A binder for the phage terminase small subunit of the P27 family, from Gammaproteobacteria, faced a problem of mixed chemistry. The site placed nonpolar side chains among arginines and carboxylates, and covering such a surface means shielding hydrocarbon from water without stranding a charge.

Target sequence, possibly one domain of the protein: MTESKVVPFKSARPPSELSSEARKLWSEILADYEIDDAGGLAMLRQLCETLDRLRECQKALKADGLTVKGYRGQPRPHPLLKTESECRRQMLACYRALNLDPLE

Starting binder, two helices preceded by a highly charged tail: RRRRRRRRRRRRDDEDDDGGGGNKKDRIEIYEAILAILQDMFEYLEERLELAEDNPVSRAAQRDLEIDLREYEAAIEEAEMLIERAR

Predicted starting complex, target first:
């Protein structure tokens, strides 16, 4: 009863909605590193998806500015500021969890 | 307390480490691409900190940016050290 449920490995294709930047990162890391465990592939997927979300946040904040008008007309922090911060931290955490070795 | 040694993920050619296959520059190209992304994020954080001085959103948001800037700087320094060791 110690056997955990192992989900069969999908082919190592990137999620279809990745940007060209994220898709390139996905493909290059898989081409150069042996990542064959479900946890490693989950981290790589999360890294790539979070990069795209971060880029979308950056673009929206650049276009909208850092504040928006709240329901009562008062300036309020843009709602994506929190999302942007979470994405930055998550992207770095995923990168570190992959623990890639450039030397070997 | 864990005693398990943390293991870096190996490149696909780890069985050829003695053969001298390929140029070391080729092996570190993807890591340099990752470094470029990290550096771009660091520069973006610097720009955001300057903007926060002119248009303060909140002290908490500014502190979060400063924390993130330091974290990205540390990650960049770590990546640069690993690349230098490969040379």
């Amino acid at each position: 009863m110690t056997e955990s449920k192992v989900v069969p490995f999908k082919s190592a294709r990137p999620p279809s909605e990745l940007s060209s930047e994220a898709r390139k990162l996905w493909s290059e890391i898989l081409a150069d590193y042996e990542i064959d465990d479900a946890g490693g592939l989950a981290m790589l997927r999360q890294l790539c998806e979070t990069l795209d979300r971060l880029r979308e946040c950056q673009k929206a904040l650049k276009a909208d500015g850092l504040t928006v008008k709240g329901y009562r007309g008062q300036p309020r922090p843009h709602p994506l500021l929190k999302t942007e911060s979470e994405c930055r931290r998550q992207m770095l955490a995923c990168y570190r969890a992959l623990n890639l070795d450039p030397l070997e | 307390r864990r005693r398990r040694r943390r293991r870096r993920r190996r490149r696909r050619d780890d069985e050829d480490d003695d053969g001298g296959g390929g140029n070391k520059k080729d092996r570190i190209e993807i890591y340099e691409a990752i470094l470029a992304i990290l550096q771009d994020m660091f520069e973006y954080l610097e720009e955001r900190l300057e903007l926060a001085e002119d248009n303060p959103v909140s002290r908490a948001a500014q502190r979060d940016l400063e924390i993130d800037l330091r974290e990205y700087e540390a990650a960049i320094e770590e990546a640069e050290m690993l690349i230098e060791r490969a040379r």

Every structure and every effect on binding described here was computed, and none was measured. Each trial made substitutions in the baseline, the best binder so far, which began as the starting sequence.

## Trial 1: Position 30

Phenylalanine in place of Ile30, in the first helix, was predicted to destabilize the complex severely. The isoleucine had packed against the target's Glu28 and Asp32, whereas the variant had no reliable bound arrangement. The ring may have been too bulky, though no contacts were available to confirm this. Ile30 stayed.

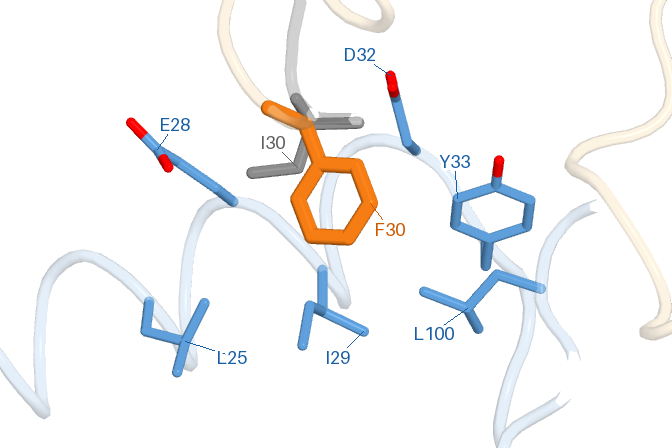
Phenylalanine (orange) in place of Ile30 (gray), with target residues in blue, including Glu28 and Asp32. Dashes in these pictures mark polar contacts in a single prediction; the text follows the consensus of the predictions, so the two can differ.

## Trial 2: Positions 11 and 27

Histidine in place of Arg11 and tryptophan in place of Arg27, both in loops, were expected to leave affinity about the same. Neither residue at position 11 held the target steadily. Arg27 had grazed the target's Pro102 and Leu103, and the indole only brushed Pro102, making little use of its broad face. The baseline stood.

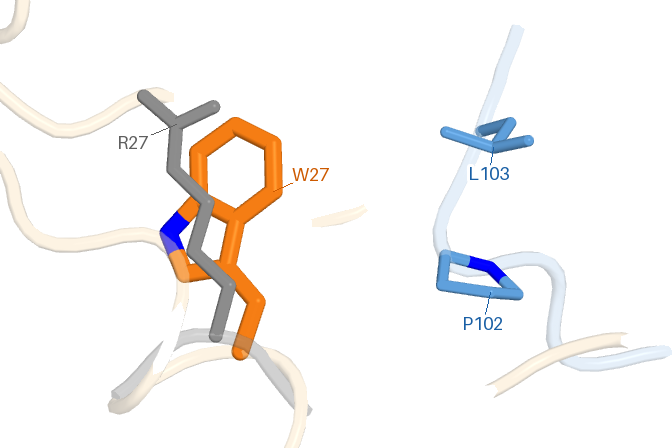
Tryptophan in place of Arg27, near target Pro102 and Leu103.

## Trial 3: Positions 9 and 71

Glutamate in place of Arg9, in the tail's short strand, and aspartate in place of second-helix Glu71 were computed to be unfavorable. Position 9 made only marginal contacts in either form. Glu71 had formed a salt bridge with the target's Arg96, which aspartate, one methylene shorter, scarcely reached. That loss was a plausible cause, but the binder also shifted on the target. Neither substitution was kept.

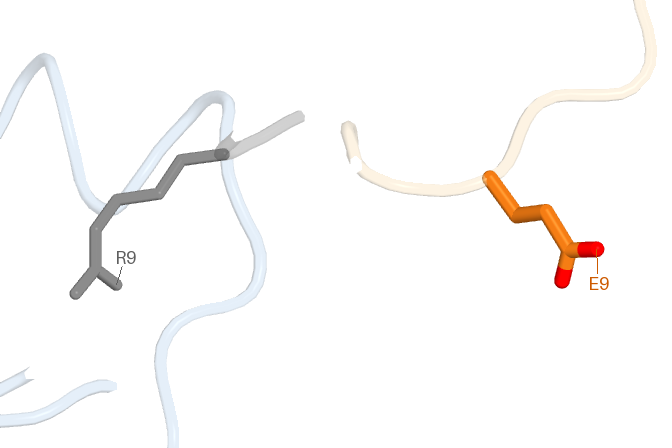
Glutamate in place of Arg9, with the old binder laid onto the new pose and no target residue close enough to draw.

## Trial 4: Positions 48 and 71

A large loss of affinity was predicted for serine in place of first-helix Arg48 together with arginine in place of Glu71. No dependable docking emerged. Arg48, although near the target's like-charged Arg88, had packed on its Leu66 and paired with its Glu84. Serine was probably too short for either role, while Arg71 would have faced the positive charge of target Arg96. Either could have been responsible, and both were discarded.

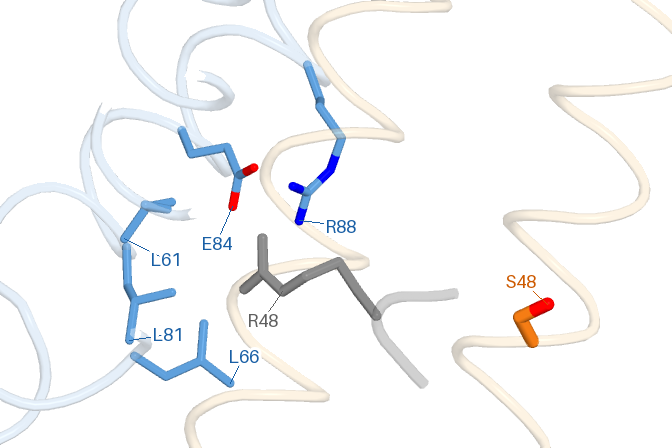
Serine in place of Arg48, laid onto the earlier design's pose, near target Leu66, Glu84 and Arg88.

## Trial 5: Positions 41 and 85

Glutamate in place of first-helix Met41 and tyrosine in place of second-helix Arg85 were predicted to stabilize the complex. Methionine had packed against the target's Leu54, Arg55 and Met91. Glutamate instead formed salt bridges to its Arg55 and Arg88 and a hydrogen bond to its Gln58, apparently offsetting the nearby negative charge of target Glu84. Tyr85 lost the arginine's contact with target Leu103, so the carboxylate was the likelier source of the gain, though it was not tested alone. Both entered the baseline.

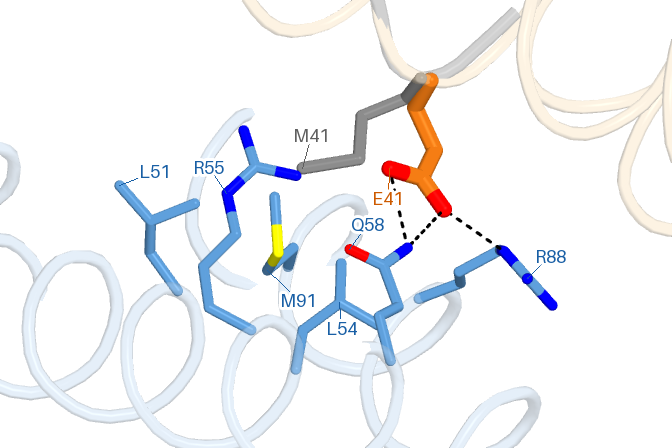
Glutamate in place of Met41, among target Arg55, Gln58 and Arg88.

## Trial 6: Positions 41 and 82

With aspartate in place of Glu41 and phenylalanine in place of second-helix Leu82, affinity was expected to fall. Aspartate still bonded to the target's Gln58 and Arg88 but lost the bridge to Arg55, suggesting that spanning both arginines took glutamate's length. Phe82 kept only Pro102 of the leucine's two target partners, Asp101 and Pro102, and may also have contributed. The baseline was retained.

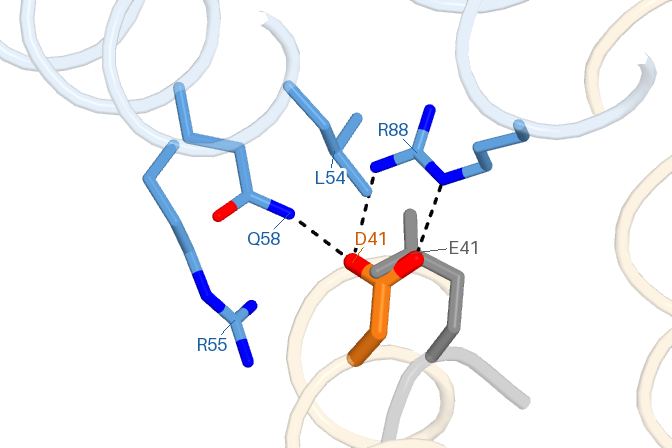
Aspartate in place of Glu41, with target Leu54, Arg55, Gln58 and Arg88.

## Trial 7: Positions 38 and 72

Phenylalanine in place of both Leu38 and Tyr72, one in each helix, was computed to be favorable. Leu38 had only skimmed the target's Leu92 and Tyr95, and the larger ring packed on both. Phe72 gave up a hydrogen bond to the backbone of target Arg88 but still lay against that residue and Leu92. Fuller coverage of this nonpolar patch probably helped, and the pair was carried forward.

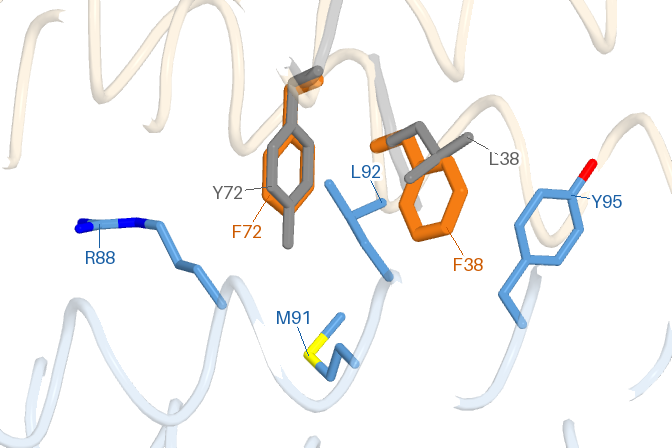
Phenylalanine in place of Leu38 and Tyr72, against target Arg88, Met91, Leu92 and Tyr95.

## Trial 8: Positions 5 and 45

Lysine in place of Arg5, in the tail, and isoleucine in place of first-helix Leu45 were computed to be roughly neutral. Lysine lost only a faint contact with the target's Asn99. Isoleucine rested on target Arg88 as its isomer had, so the different branching seemed to matter little. Neither was adopted.

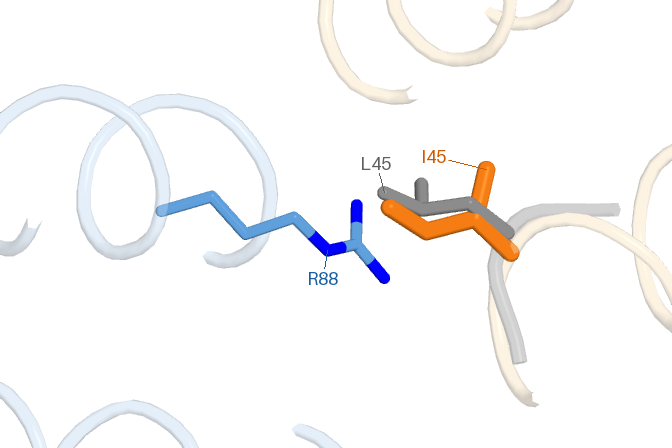
Isoleucine in place of Leu45, beside target Arg88.

## Trial 9: Positions 12 and 45

Glycine in place of Arg12, in the tail, combined with histidine in place of Leu45, was predicted to destabilize the complex greatly. Glycine lost a glancing contact with the target's Glu34. Histidine no longer packed on target Arg88 and hardly reached Glu84. The binder shifted, pulling its Tyr31 off target Leu100 and Pro102. A poorly fitting imidazole or a looser tail might have caused this, and both substitutions were dropped.

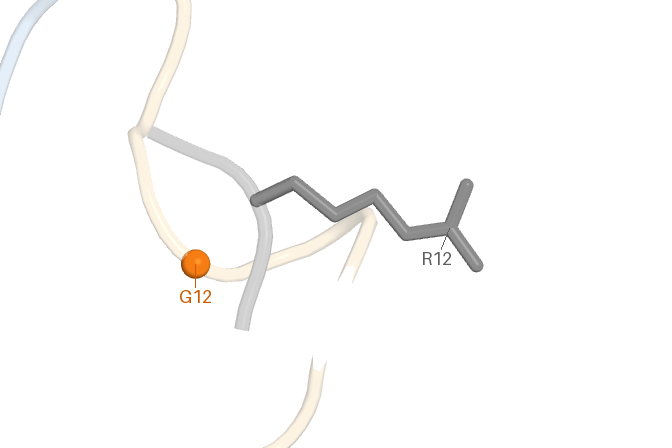
Glycine in place of Arg12, with no target residue close enough to draw.

## Trial 10: Position 31

Phenylalanine in place of Tyr31, in the first helix, was expected to enhance affinity. The ring still packed on the target's Leu100 and Pro102, although the hydrogen bond to the Leu100 backbone was gone. Elsewhere, binder Arg10 gained a salt bridge to target Glu34. The hydroxyl's bond may not have repaid the cost of removing it from water. Phe31 joined the baseline.

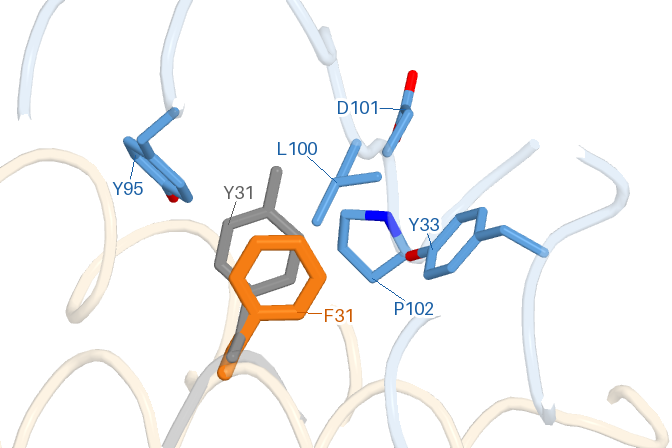
Phenylalanine in place of Tyr31, near target Tyr95, Leu100 and Pro102.

## Trial 11: Positions 33 and 45

Little change in stability was predicted for methionine in place of Ala33 and glutamine in place of Leu45, both in the first helix. Alanine had only neared the target's Glu28, whereas methionine packed on its Lys24, Leu25 and Glu28, without evident net benefit. Glutamine preserved the packing on target Arg88, suggesting that position 45 tolerated a polar group if that contact survived. The baseline was unchanged.

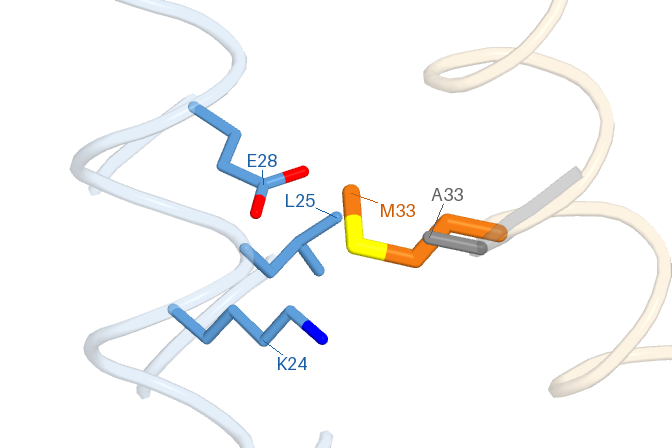
Methionine in place of Ala33, beside target Lys24, Leu25 and Glu28.

## Trial 12: Positions 64 and 78

Glycine in place of Asp64 and tyrosine in place of Glu78, both in the second helix, were computed to be strongly unfavorable. Asp64 had packed on the target's Ser85 and paired with its Arg89, but glycine offered only a backbone hydrogen bond to that arginine. Tyr78 lost the salt bridge to target Arg96 and found no steady partner. Removing two ion pairs probably did the damage, perhaps compounded by glycine's low helix propensity. Both acidic residues stayed.

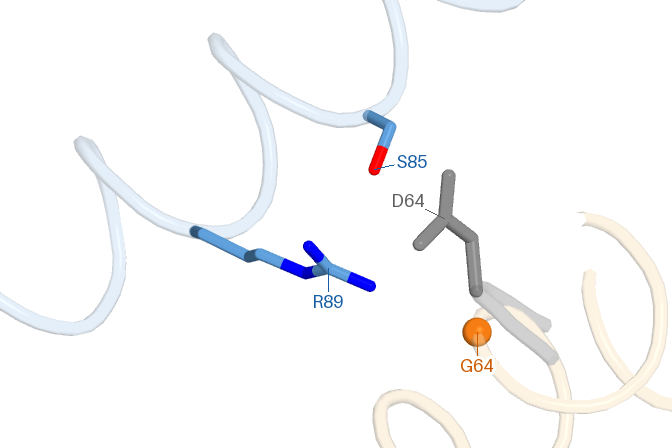
Glycine in place of Asp64, near target Ser85 and Arg89.

## Trial 13: Positions 6 and 8

Tyrosine in place of Arg6, in the tail's loop, and valine in place of Arg8, in its strand, were predicted to stabilize the complex. Neither arginine had made steady contact in the baseline. Tyr6 lay against the target's Asp37, Gly39, Gly40, Met43 and Ala97, and Val8 against its Tyr33 and Ile35. Binder Arg7 and Arg9 gained main-chain hydrogen bonds with target Asp36 and Glu34, respectively. The new side chains, including a strand-favoring valine, seemed to anchor the tail along the target's strand. Both were adopted.

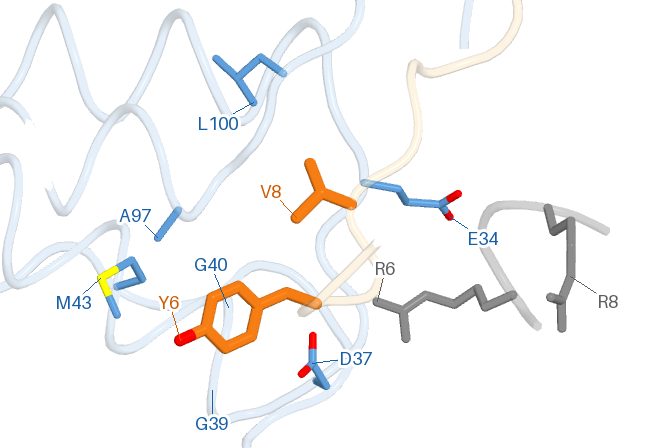
Tyrosine in place of Arg6 and valine in place of Arg8, with the old binder laid onto the new pose, near target Asp37, Gly40, Met43 and Ala97.

## Trial 14: Positions 8 and 67

Tryptophan in place of Val8, with glutamate in place of second-helix Ile67, was expected to reduce affinity. Trp8 kept the packing on the target's Tyr33 and Ile35 and bonded to its Leu98 backbone. Glu67 turned a slight touch on target Arg89 into a salt bridge. However, binder Tyr6 lost target Met43 and Ala97, and binder Arg7 lost its main-chain bond to target Asp36. The indole may have crowded its neighbors out of position. The baseline stood.

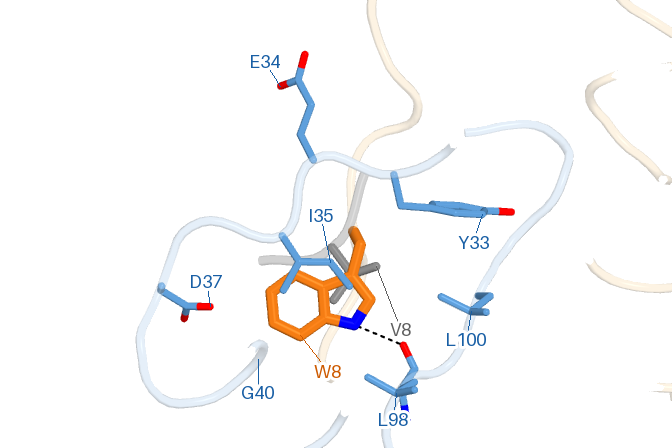
Tryptophan in place of Val8, near target Tyr33, Ile35 and Leu98.

## Trial 15: Positions 7 and 11

Glycine in place of Arg7 and lysine in place of Arg11, flanking the tail's strand, left the computed stability essentially unaltered. Glycine lost the packing on the target's Asp36 but kept the backbone bonds to Asp36 and Asp37. Lysine made fewer hydrogen bonds than arginine, yet still lay along target Asp32, Tyr33 and Glu34 and kept the main-chain bond to Asp32. These positions appeared to rely largely on their backbones. Neither substitution was retained.

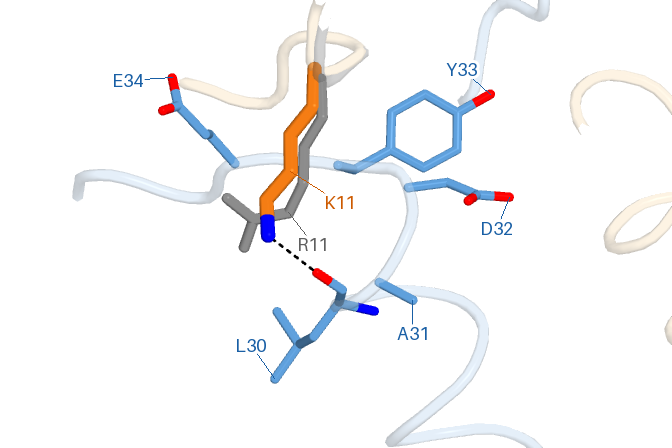
Lysine in place of Arg11, alongside target Leu30 through Glu34.

## Trial 16: Position 86

Leucine in place of Ala86, at the end of the second helix, was predicted to destabilize the complex. Both residues packed on the target's Pro102, so the local contacts did not explain the result. Binder Arg7, Arg10 and Arg11 each lost a hydrogen bond to the target's backbone, hinting that the added bulk disturbed the tail. Ala86 stayed.

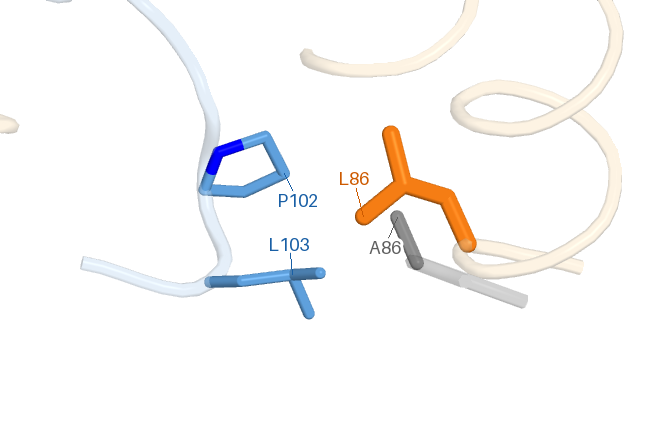
Leucine in place of Ala86, beside target Pro102 and Leu103.

## The final design and its target

The best design was the baseline from trial 13, carrying Tyr6, Val8, Phe31, Phe38, Glu41, Phe72 and Tyr85. Its interface was modelled with confidence, and it was predicted to form a far more stable complex than the starting binder.

Final sequence: RRRRRYRVRRRRDDEDDDGGGGNKKDRIEIFEAILAIFQDEFEYLEERLELAEDNPVSRAAQRDLEIDLREFEAAIEEAEMLIEYAR

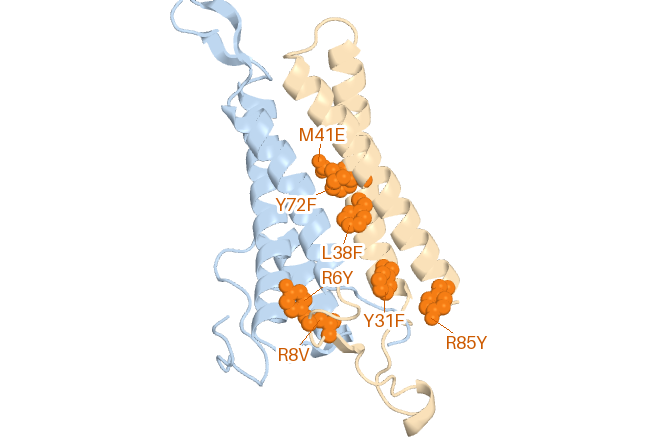
The final complex, with the target pale blue, the binder pale orange and side chains that differ from the start as orange spheres.

The predictions favored carboxylates facing the target's arginines: binder Glu41 between Arg55 and Arg88, Asp64 and Asp68 at Arg89, and Glu71 and Glu78 at Arg96. Binder Arg48 supplied the opposite charge for target Glu84. They also favored phenylalanine at binder positions 31, 38 and 72, over the target's Leu92, Tyr95, Leu100 and Pro102, with a side chain at 45 able to rest on target Arg88. In the tail, they favored tyrosine at 6 and compact valine at 8, with the backbone paired along the target's strand.

The predictions argued most directly against added bulk at binder positions 30 and 86. On the weaker evidence of paired substitutions, they also disfavored shortening the glutamates at 41 and 71, removing or reversing the paired charges at 48, 64, 71 and 78, and placing histidine at 45 or tryptophan at 8.